The surface this nanobody covered was a stretch of helix, with both hydrophobic and polar side chains, and the loops beside it. It belongs to SUMO-conjugating enzyme SCE1-like isoform X1 from cotton (Gossypium), of which the sequence here may be a single domain.

Target: MLQTNWEGGYFPLTLYFSEDYPSKPPKCKFPQSFFHPNVYPSGTICLSILNEDSGWRPAITVKQILVVIQDLLDARNAADPAQAEGYNILIHDADEYKRRVRLQAKQYPPLV

Starting nanobody: QVQLQESGGGLVQAGGSLRLTCALSERNLNAYVLGWFRQPPGKEREFVASLISRADITHYTDSVKGRFTISRDNAENTLYLQMNSLKTEDTAVYYCAAGFLSAPYSASDYTYWGQGTQVTVSS

The two are predicted to dock like this:
């Protein structure tokens, strides 16, 4: 189990490697119902480098994947939403978005 | 809304070098897939190179590998394309573009585009 830091929370991240790896990307998942516009309700992360039909290349390392996931979380952009709830809150109510993100982060303190 | 403006195009002899610059209005370049495209005379716009986030993930179309280098300067909000060993086939209008990290890399998936700068390579 890997972790990423976002907004003060430390979120578990699971990478699923198929038999076809590295020809195909791993599937990267946060917990189900993770609140972020670019994360599907299943927890699957929507990223171009994780799409074999677009940005995935076999030379991409796990370290690089983690860096791009961190940049995705920090970007807070609204394009290509993977979940309607997070997207709608982000574009209509920035204070509520920040509140939901902070509340989620409190549920995932650092493992010590 | 990201605004992009290319510069640095011009006339150059084959074998020469040219550096294109793309000024972006966005301060956090790490939030984007950054790319260069080109449109040769009479042809459709085609992918040249892309650069993703702090991970330094780059991709080049086969015809420019080893000759072109995409890079950026986050402090200056600037994307670059260094073009070396230029060929007449590289003659085109060059466009910089920005897409979201969640989007595919094709031209149809980039959201923001510059107006283009002409590069002409003479024999």

Every structure and ranking below came from computation, and none from a bench measurement. Numbering is sequential along each chain and follows no antibody scheme. Each mutant was made from, and compared with, the working design, meaning the best one so far. Substitutions always refer to the nanobody.

The first mutant was S53V+I57W+L101V. In CDR2, Ser53 touched target Val68 and hydrogen-bonded to Asp71, while Ile57 lay against target Ile49, Ile60 and Gln64. In CDR3, Leu101 contacted target Asp71 and Leu72, and its backbone bonded to Ser48. The mutant ranked far worse, with no reliable placement on the target. A lost hydrogen bond or poorly fitting side chains could have been responsible, but the effects were inseparable.

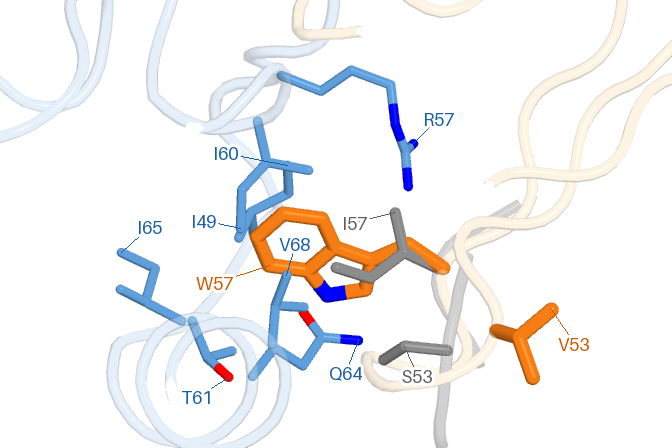
I57W and S53V overlaid on the earlier pose near target Ile49, Ile60, Gln64 and Val68, with old side chains gray, new ones orange and target residues blue. Only one of the repeated predictions is pictured each time, with dashes for its possible hydrogen bonds; the text counts only contacts that most of the models share.

A55F+L101V+S102F changed Leu101 along with two small residues. Ala55 in CDR2 sat against target Gln64 and Val67, and Ser102 in CDR3 against target Asn38 and Cys46. This also ranked far worse, and the complex was too uncertain to read. The added rings may have crowded the interface.

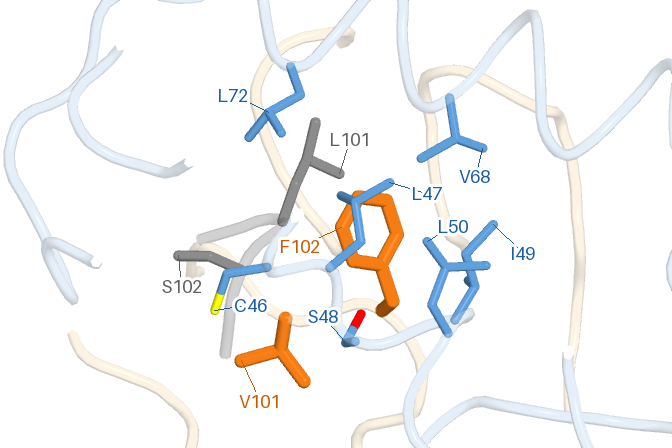
S102F and L101V overlaid on the earlier pose near target Cys46, Leu47, Ser48 and Leu72.

A55L altered only that alanine, whose backbone also hydrogen-bonded to target Gln64. The ranking was far worse, and no dependable binding mode emerged. With the backbone so near the helix, there was probably little room for either leucine or phenylalanine.

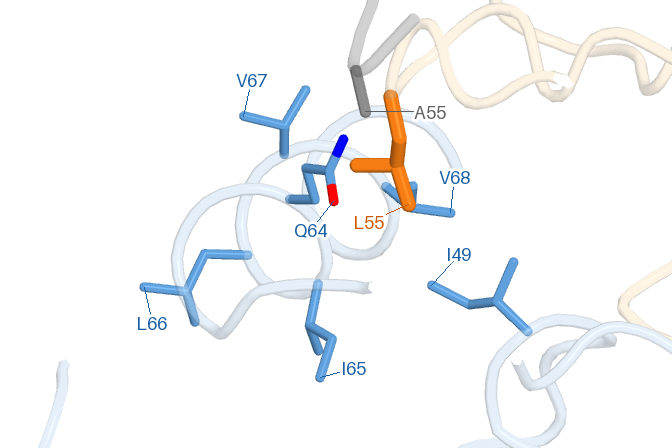
A55L overlaid on the earlier pose beside target Gln64, Val67 and Val68.

Next came T58D+H59V+F100N. In CDR2, Thr58 made a backbone hydrogen bond to target Arg57 and His59 leaned on that arginine, while Phe100 in CDR3 covered target Asn77 and Ala79. It ranked worse. Asn100 kept both neighbours and bonded to the Ala79 backbone, but Asp58 had no consistent contact and Val59 only grazed Arg57. Losing hold of the arginine seemed the likelier cause, and a nearby negative charge did not secure it.

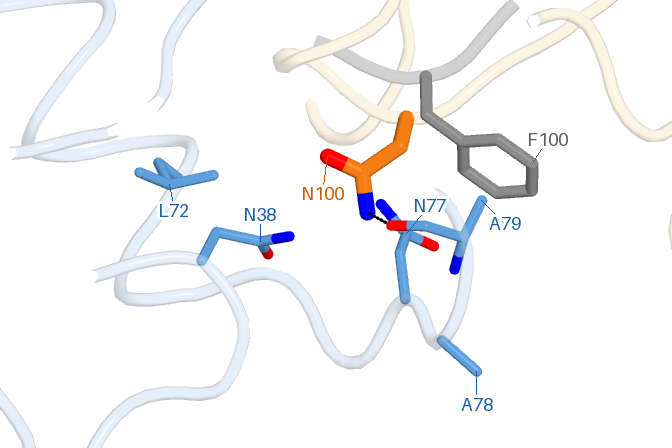
F100N beside target Asn77 and Ala79.

N30T+I57L+L101F involved CDR1's Asn30, which brushed target Asp71, and the two aliphatic residues resting on the helix. The combination ranked far worse and could not be placed with confidence. Positions 57 and 101 both stayed hydrophobic, so shape may have mattered there, though no substitution was isolated.

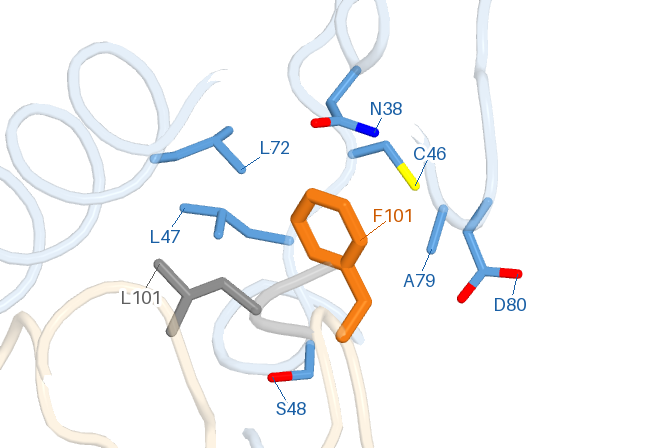
L101F overlaid on the earlier pose near target Leu47, Ser48 and Leu72.

H59I replaced just the histidine lying against target Arg57. On its own it ranked far worse, leaving the nanobody's position uncertain. Together with the earlier valine, this suggested that a branched aliphatic group was a poor stand-in for a flat, polar ring beside arginine.

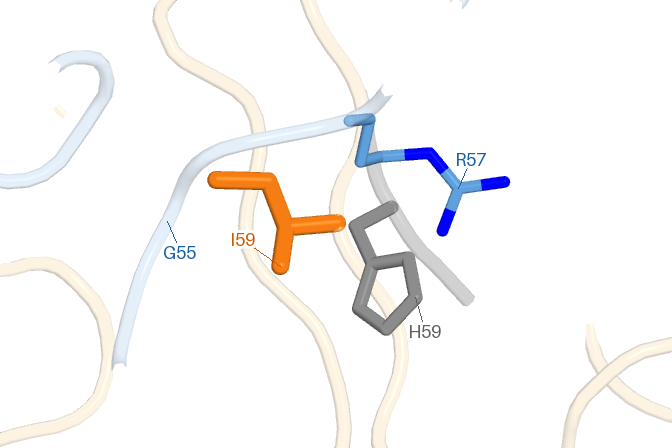
H59I with target Gly55 and Arg57.

In I52V+I57F+S102A, both CDR2 isoleucines had touched target Ile49, and the serine had met target Asn38 and Cys46. The result was a far worse ranking without a trustworthy complex. Shrinking one isoleucine while enlarging the other may have spoiled their shared hydrophobic contact.

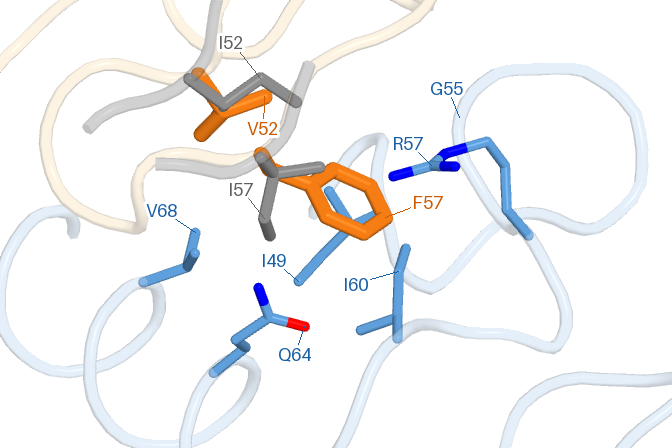
I57F and I52V overlaid on the earlier pose near target Ile49, Ile60 and Gln64.

S102F was then made alone, at the serine facing target Asn38 and Cys46. It ranked far worse, and no new contacts could be assigned reliably. A large, rigid ring probably did not fit between these target loops.

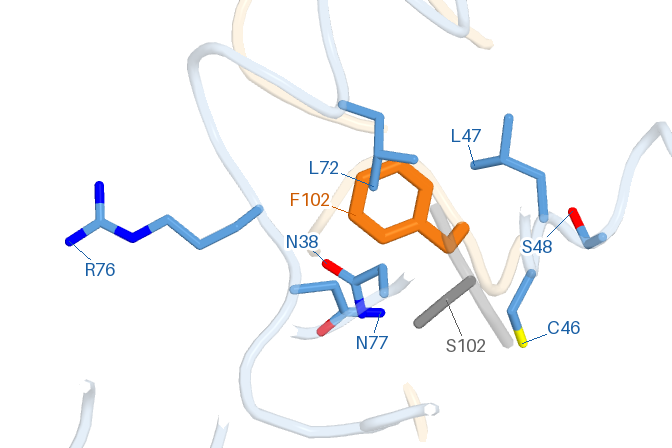
S102F among target Asn38, Cys46, Leu47 and Leu72.

A31S+F100S+P104G changed Ala31 in CDR1, which skimmed target Ala75, along with Phe100 over target Asn77 and Ala79, and CDR3's Pro104, which lightly touched target Ser48 and Ser54. This one ranked better and became the working design. Ser31 settled against Ala75 and made a backbone hydrogen bond to Asn77, Ser100 retained Ala79, and Gly104 only brushed Ser48. Leu101 also reached target Leu47 and Ser102 bonded to target Asp80, although Arg54 in CDR2 lost a backbone bond to target Asp71. Removing the phenylalanine and proline may have let the loops reseat, but the credit belonged to the set.

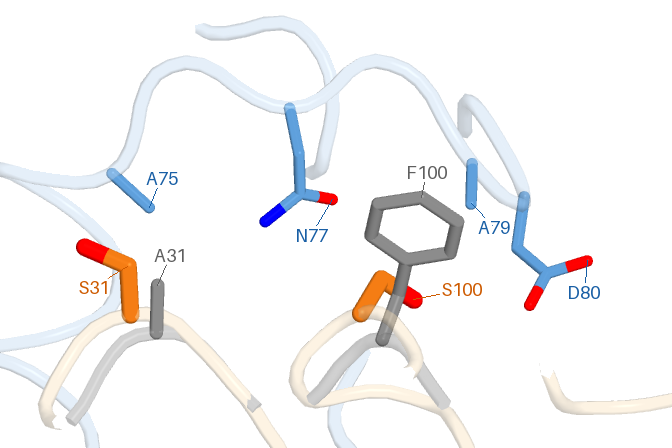
F100S and A31S with target Ala75, Asn77, Ala79 and Asp80.

S31F+S102I+A103W followed. Ser31 had been contacting target Ala75 and Asn77, Ser102 target Asp80, and the backbone of CDR3's Ala103 target Ser48. The mutant ranked worse. Phe31 lay on target Asp74 and Ala75 without the Asn77 bond, Ile102 met target Asn38, Cys46 and Asp80, and Trp103 kept the Ser48 bond while adding one to Asp80. The extra bulk may have displaced its neighbours, since Ser100 lost target Ala79 and Leu101 lost target Leu47.

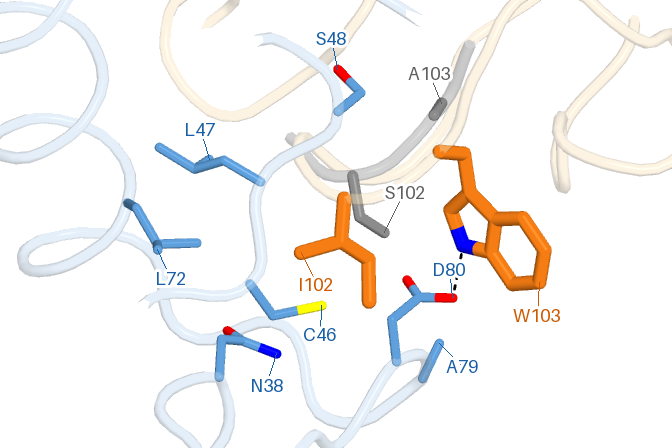
S102I and A103W with target Asn38, Cys46, Ser48 and Asp80.

L101V shortened the leucine that now nestled among target Leu47, Val68, Asp71 and Leu72, its backbone paired with target Ser48. It ranked far worse and gave no credible arrangement of the two proteins. Valine branches closer to the backbone, so it probably fell short of the hydrophobic patch or disturbed that pairing. This substitution might have been enough to sink both earlier mutants containing it.

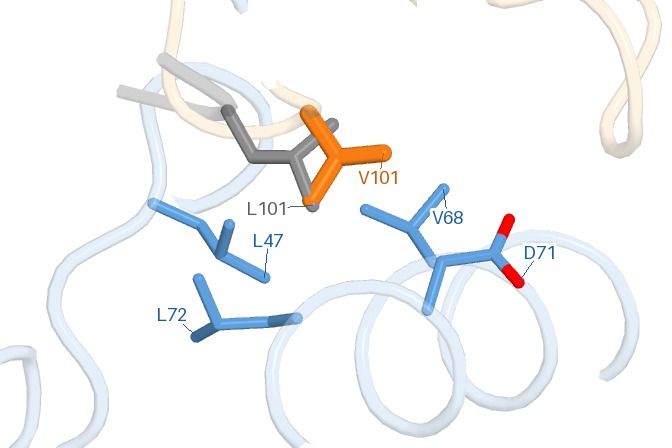
L101V with target Leu47, Val68, Asp71 and Leu72.

A103S added a hydroxyl to the alanine whose backbone bonded to target Ser48. The ranking was essentially unchanged, so alanine stayed. Ser103 kept the bond, as might be expected for a main-chain contact, and Ser53 regained a contact with target Asp71.

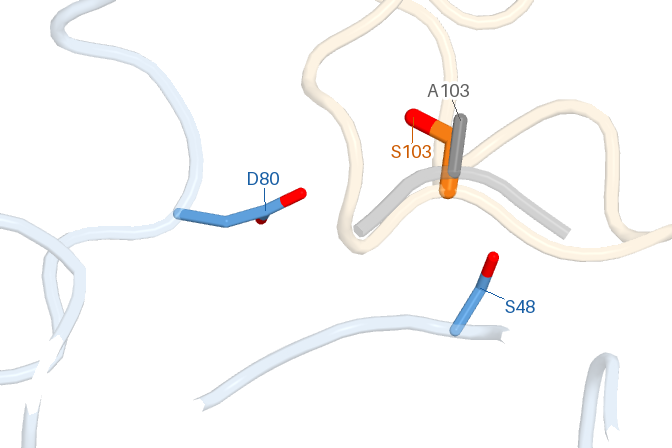
A103S with target Ser48 and Asp80.

R54A+I57K+L101V replaced Arg54, which contacted target Val67 and formed a salt bridge with Asp71, as well as Ile57 on target Ile49 and Gln64, and Leu101 in its hydrophobic patch. The ranking came out far worse, with the docking unresolved. Losing the salt bridge and putting a charge beside Ile49 could both have hurt, but L101V had already caused such a drop alone.

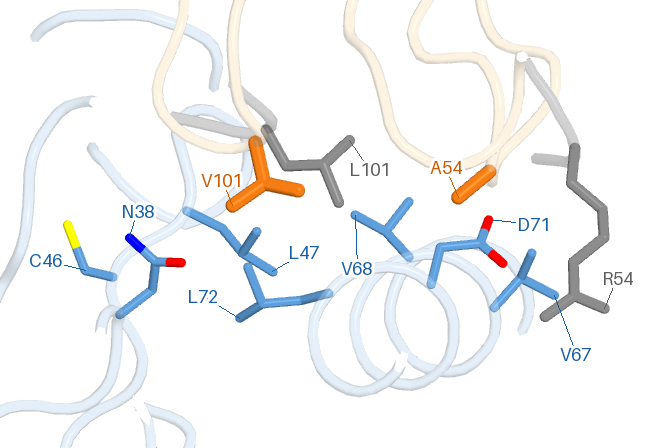
L101V and R54A overlaid on the earlier pose near target Val67, Val68, Asp71 and Leu72.

N30H exchanged the asparagine at the fringe of target Asp71. It ranked about level and was not kept. His30 was just as peripheral, which probably explained the indifference, although Ser102 lost its hydrogen bond to target Asp80.

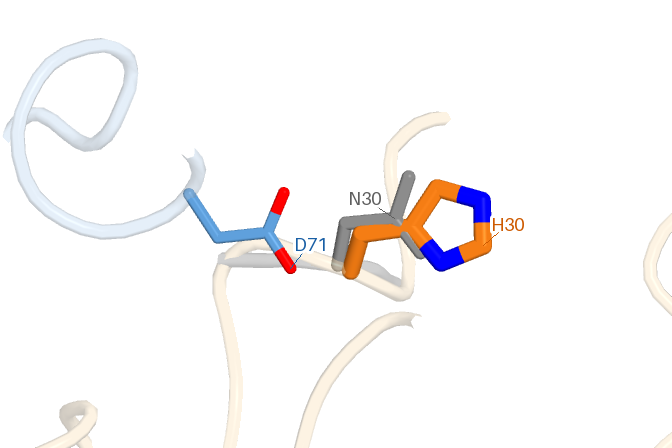
N30H beside target Asp71.

N30R+Y32S+D109N altered Asn30 and Tyr32 in CDR1 and Asp109 in CDR3, which made glancing contact with target Asp71, Asn77 and Asp80, respectively. It ranked worse. Arg30 formed no salt bridge and still only skimmed Asp71, while Ser32 and Asn109 had no lasting contacts. Nanobody Asp56 gained a backbone bond to target Gln64, and Ser100 lost target Ala79. These small shifts did not clearly explain the decline.

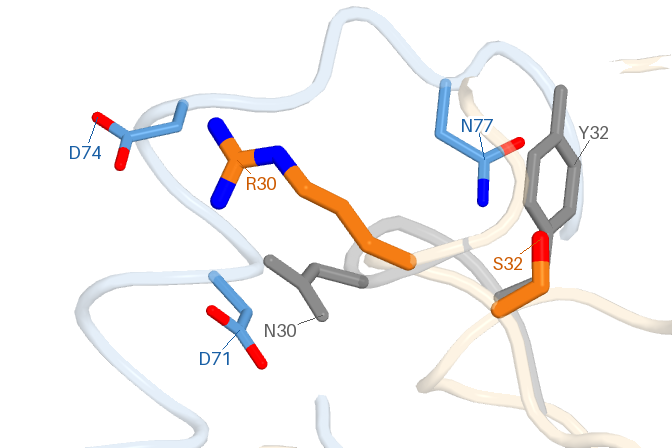
N30R and Y32S with target Asp71, Asp74 and Asn77.

S102L replaced the serine hydrogen-bonded to target Asp80. It ranked better and was carried forward. Leu102 gave up that bond but fitted against target Asn38, Cys46, Leu47 and Asp80. CDR3's Tyr105 gained a bond to the backbone of target Gly55, while Ser100 lost target Ala79 and Leu101 lost target Leu47. Leucine probably filled space that serine left open, with a more adaptable shape than phenylalanine or isoleucine, though those were tried in different sequence contexts.

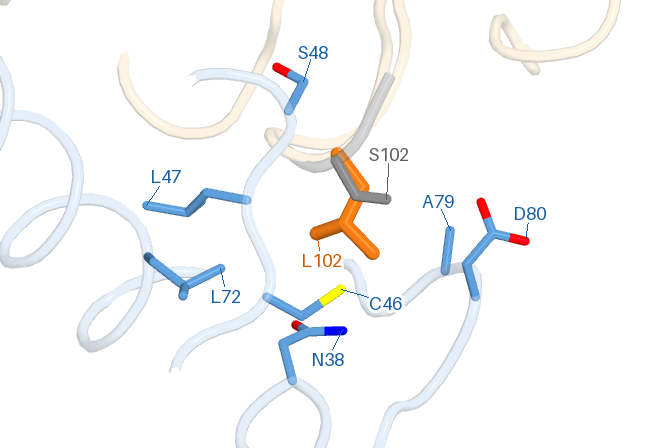
S102L among target Asn38, Cys46, Leu47 and Asp80.

S53F+L102Q+D109E changed that newly packed leucine together with Ser53 and Asp109, neither of which by then touched the target consistently. The mutant ranked better and became the working design. Gln102 stayed against target Asn38, Cys46 and Asp80, adding hydrogen bonds to Asn38 and the Cys46 backbone, whereas Phe53 and Glu109 found no stable partners. Elsewhere, Asp56 gained a backbone bond to target Gln64, Leu101 recovered target Leu47 and Tyr105 met target Ser54, while Arg54 lost its bond to the backbone of target Val67. Glutamine's mix of reach and polarity was the most plausible contributor, but it was not tested alone.

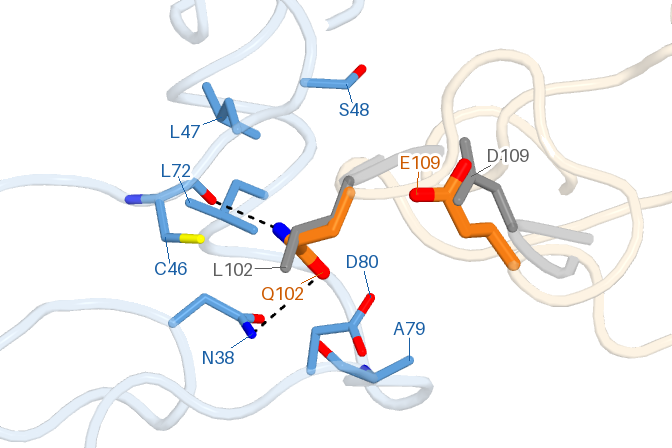
L102Q and D109E with target Asn38, Cys46 and Asp80.

That design was the best overall, carrying A31S+S53F+F100S+S102Q+P104G+D109E relative to the start. It ranked far better than the starting nanobody, and its interface was predicted with moderate confidence.

Final nanobody: QVQLQESGGGLVQAGGSLRLTCALSERNLNSYVLGWFRQPPGKEREFVASLIFRADITHYTDSVKGRFTISRDNAENTLYLQMNSLKTEDTAVYYCAAGSLQAGYSASEYTYWGQGTQVTVSS

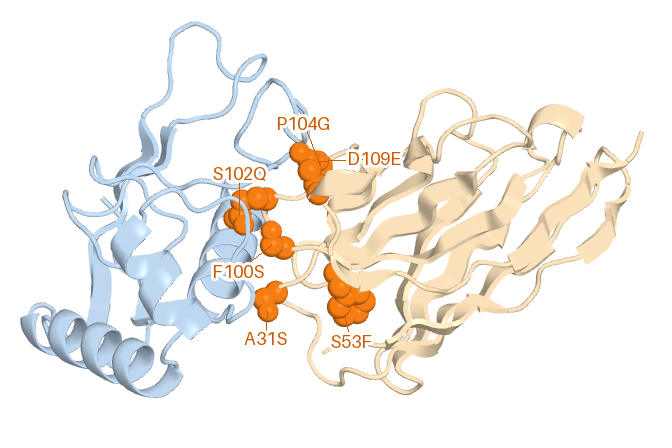
The whole final complex, with the target pale blue, the nanobody pale orange and side chains that differ from the start as orange spheres.

Against this target, the predictions favored an interface carried by CDR2 and CDR3. In CDR3, that meant leucine at 101 for the patch formed by target Leu47, Val68 and Leu72, with the backbones of 101 and 103 bonded to target Ser48. Position 102 did best with a medium-sized, flexible side chain, either leucine or a glutamine able to bond to target Asn38 and Cys46. In CDR2, the favored arrangement kept a small Ala55 against the helix and His59 beside target Arg57. It also kept Ile57 on target Ile49 and Ile60, Arg54 paired with target Asp71, and Thr58 bonded to Arg57, although these were only changed in combinations. Small residues at nanobody positions 31, 100 and 104 helped as a group.

The clearest things to avoid in the binder, by the same predictions, were valine at 101, phenylalanine at 102, leucine-sized bulk at 55 and a β-branched aliphatic residue at 59.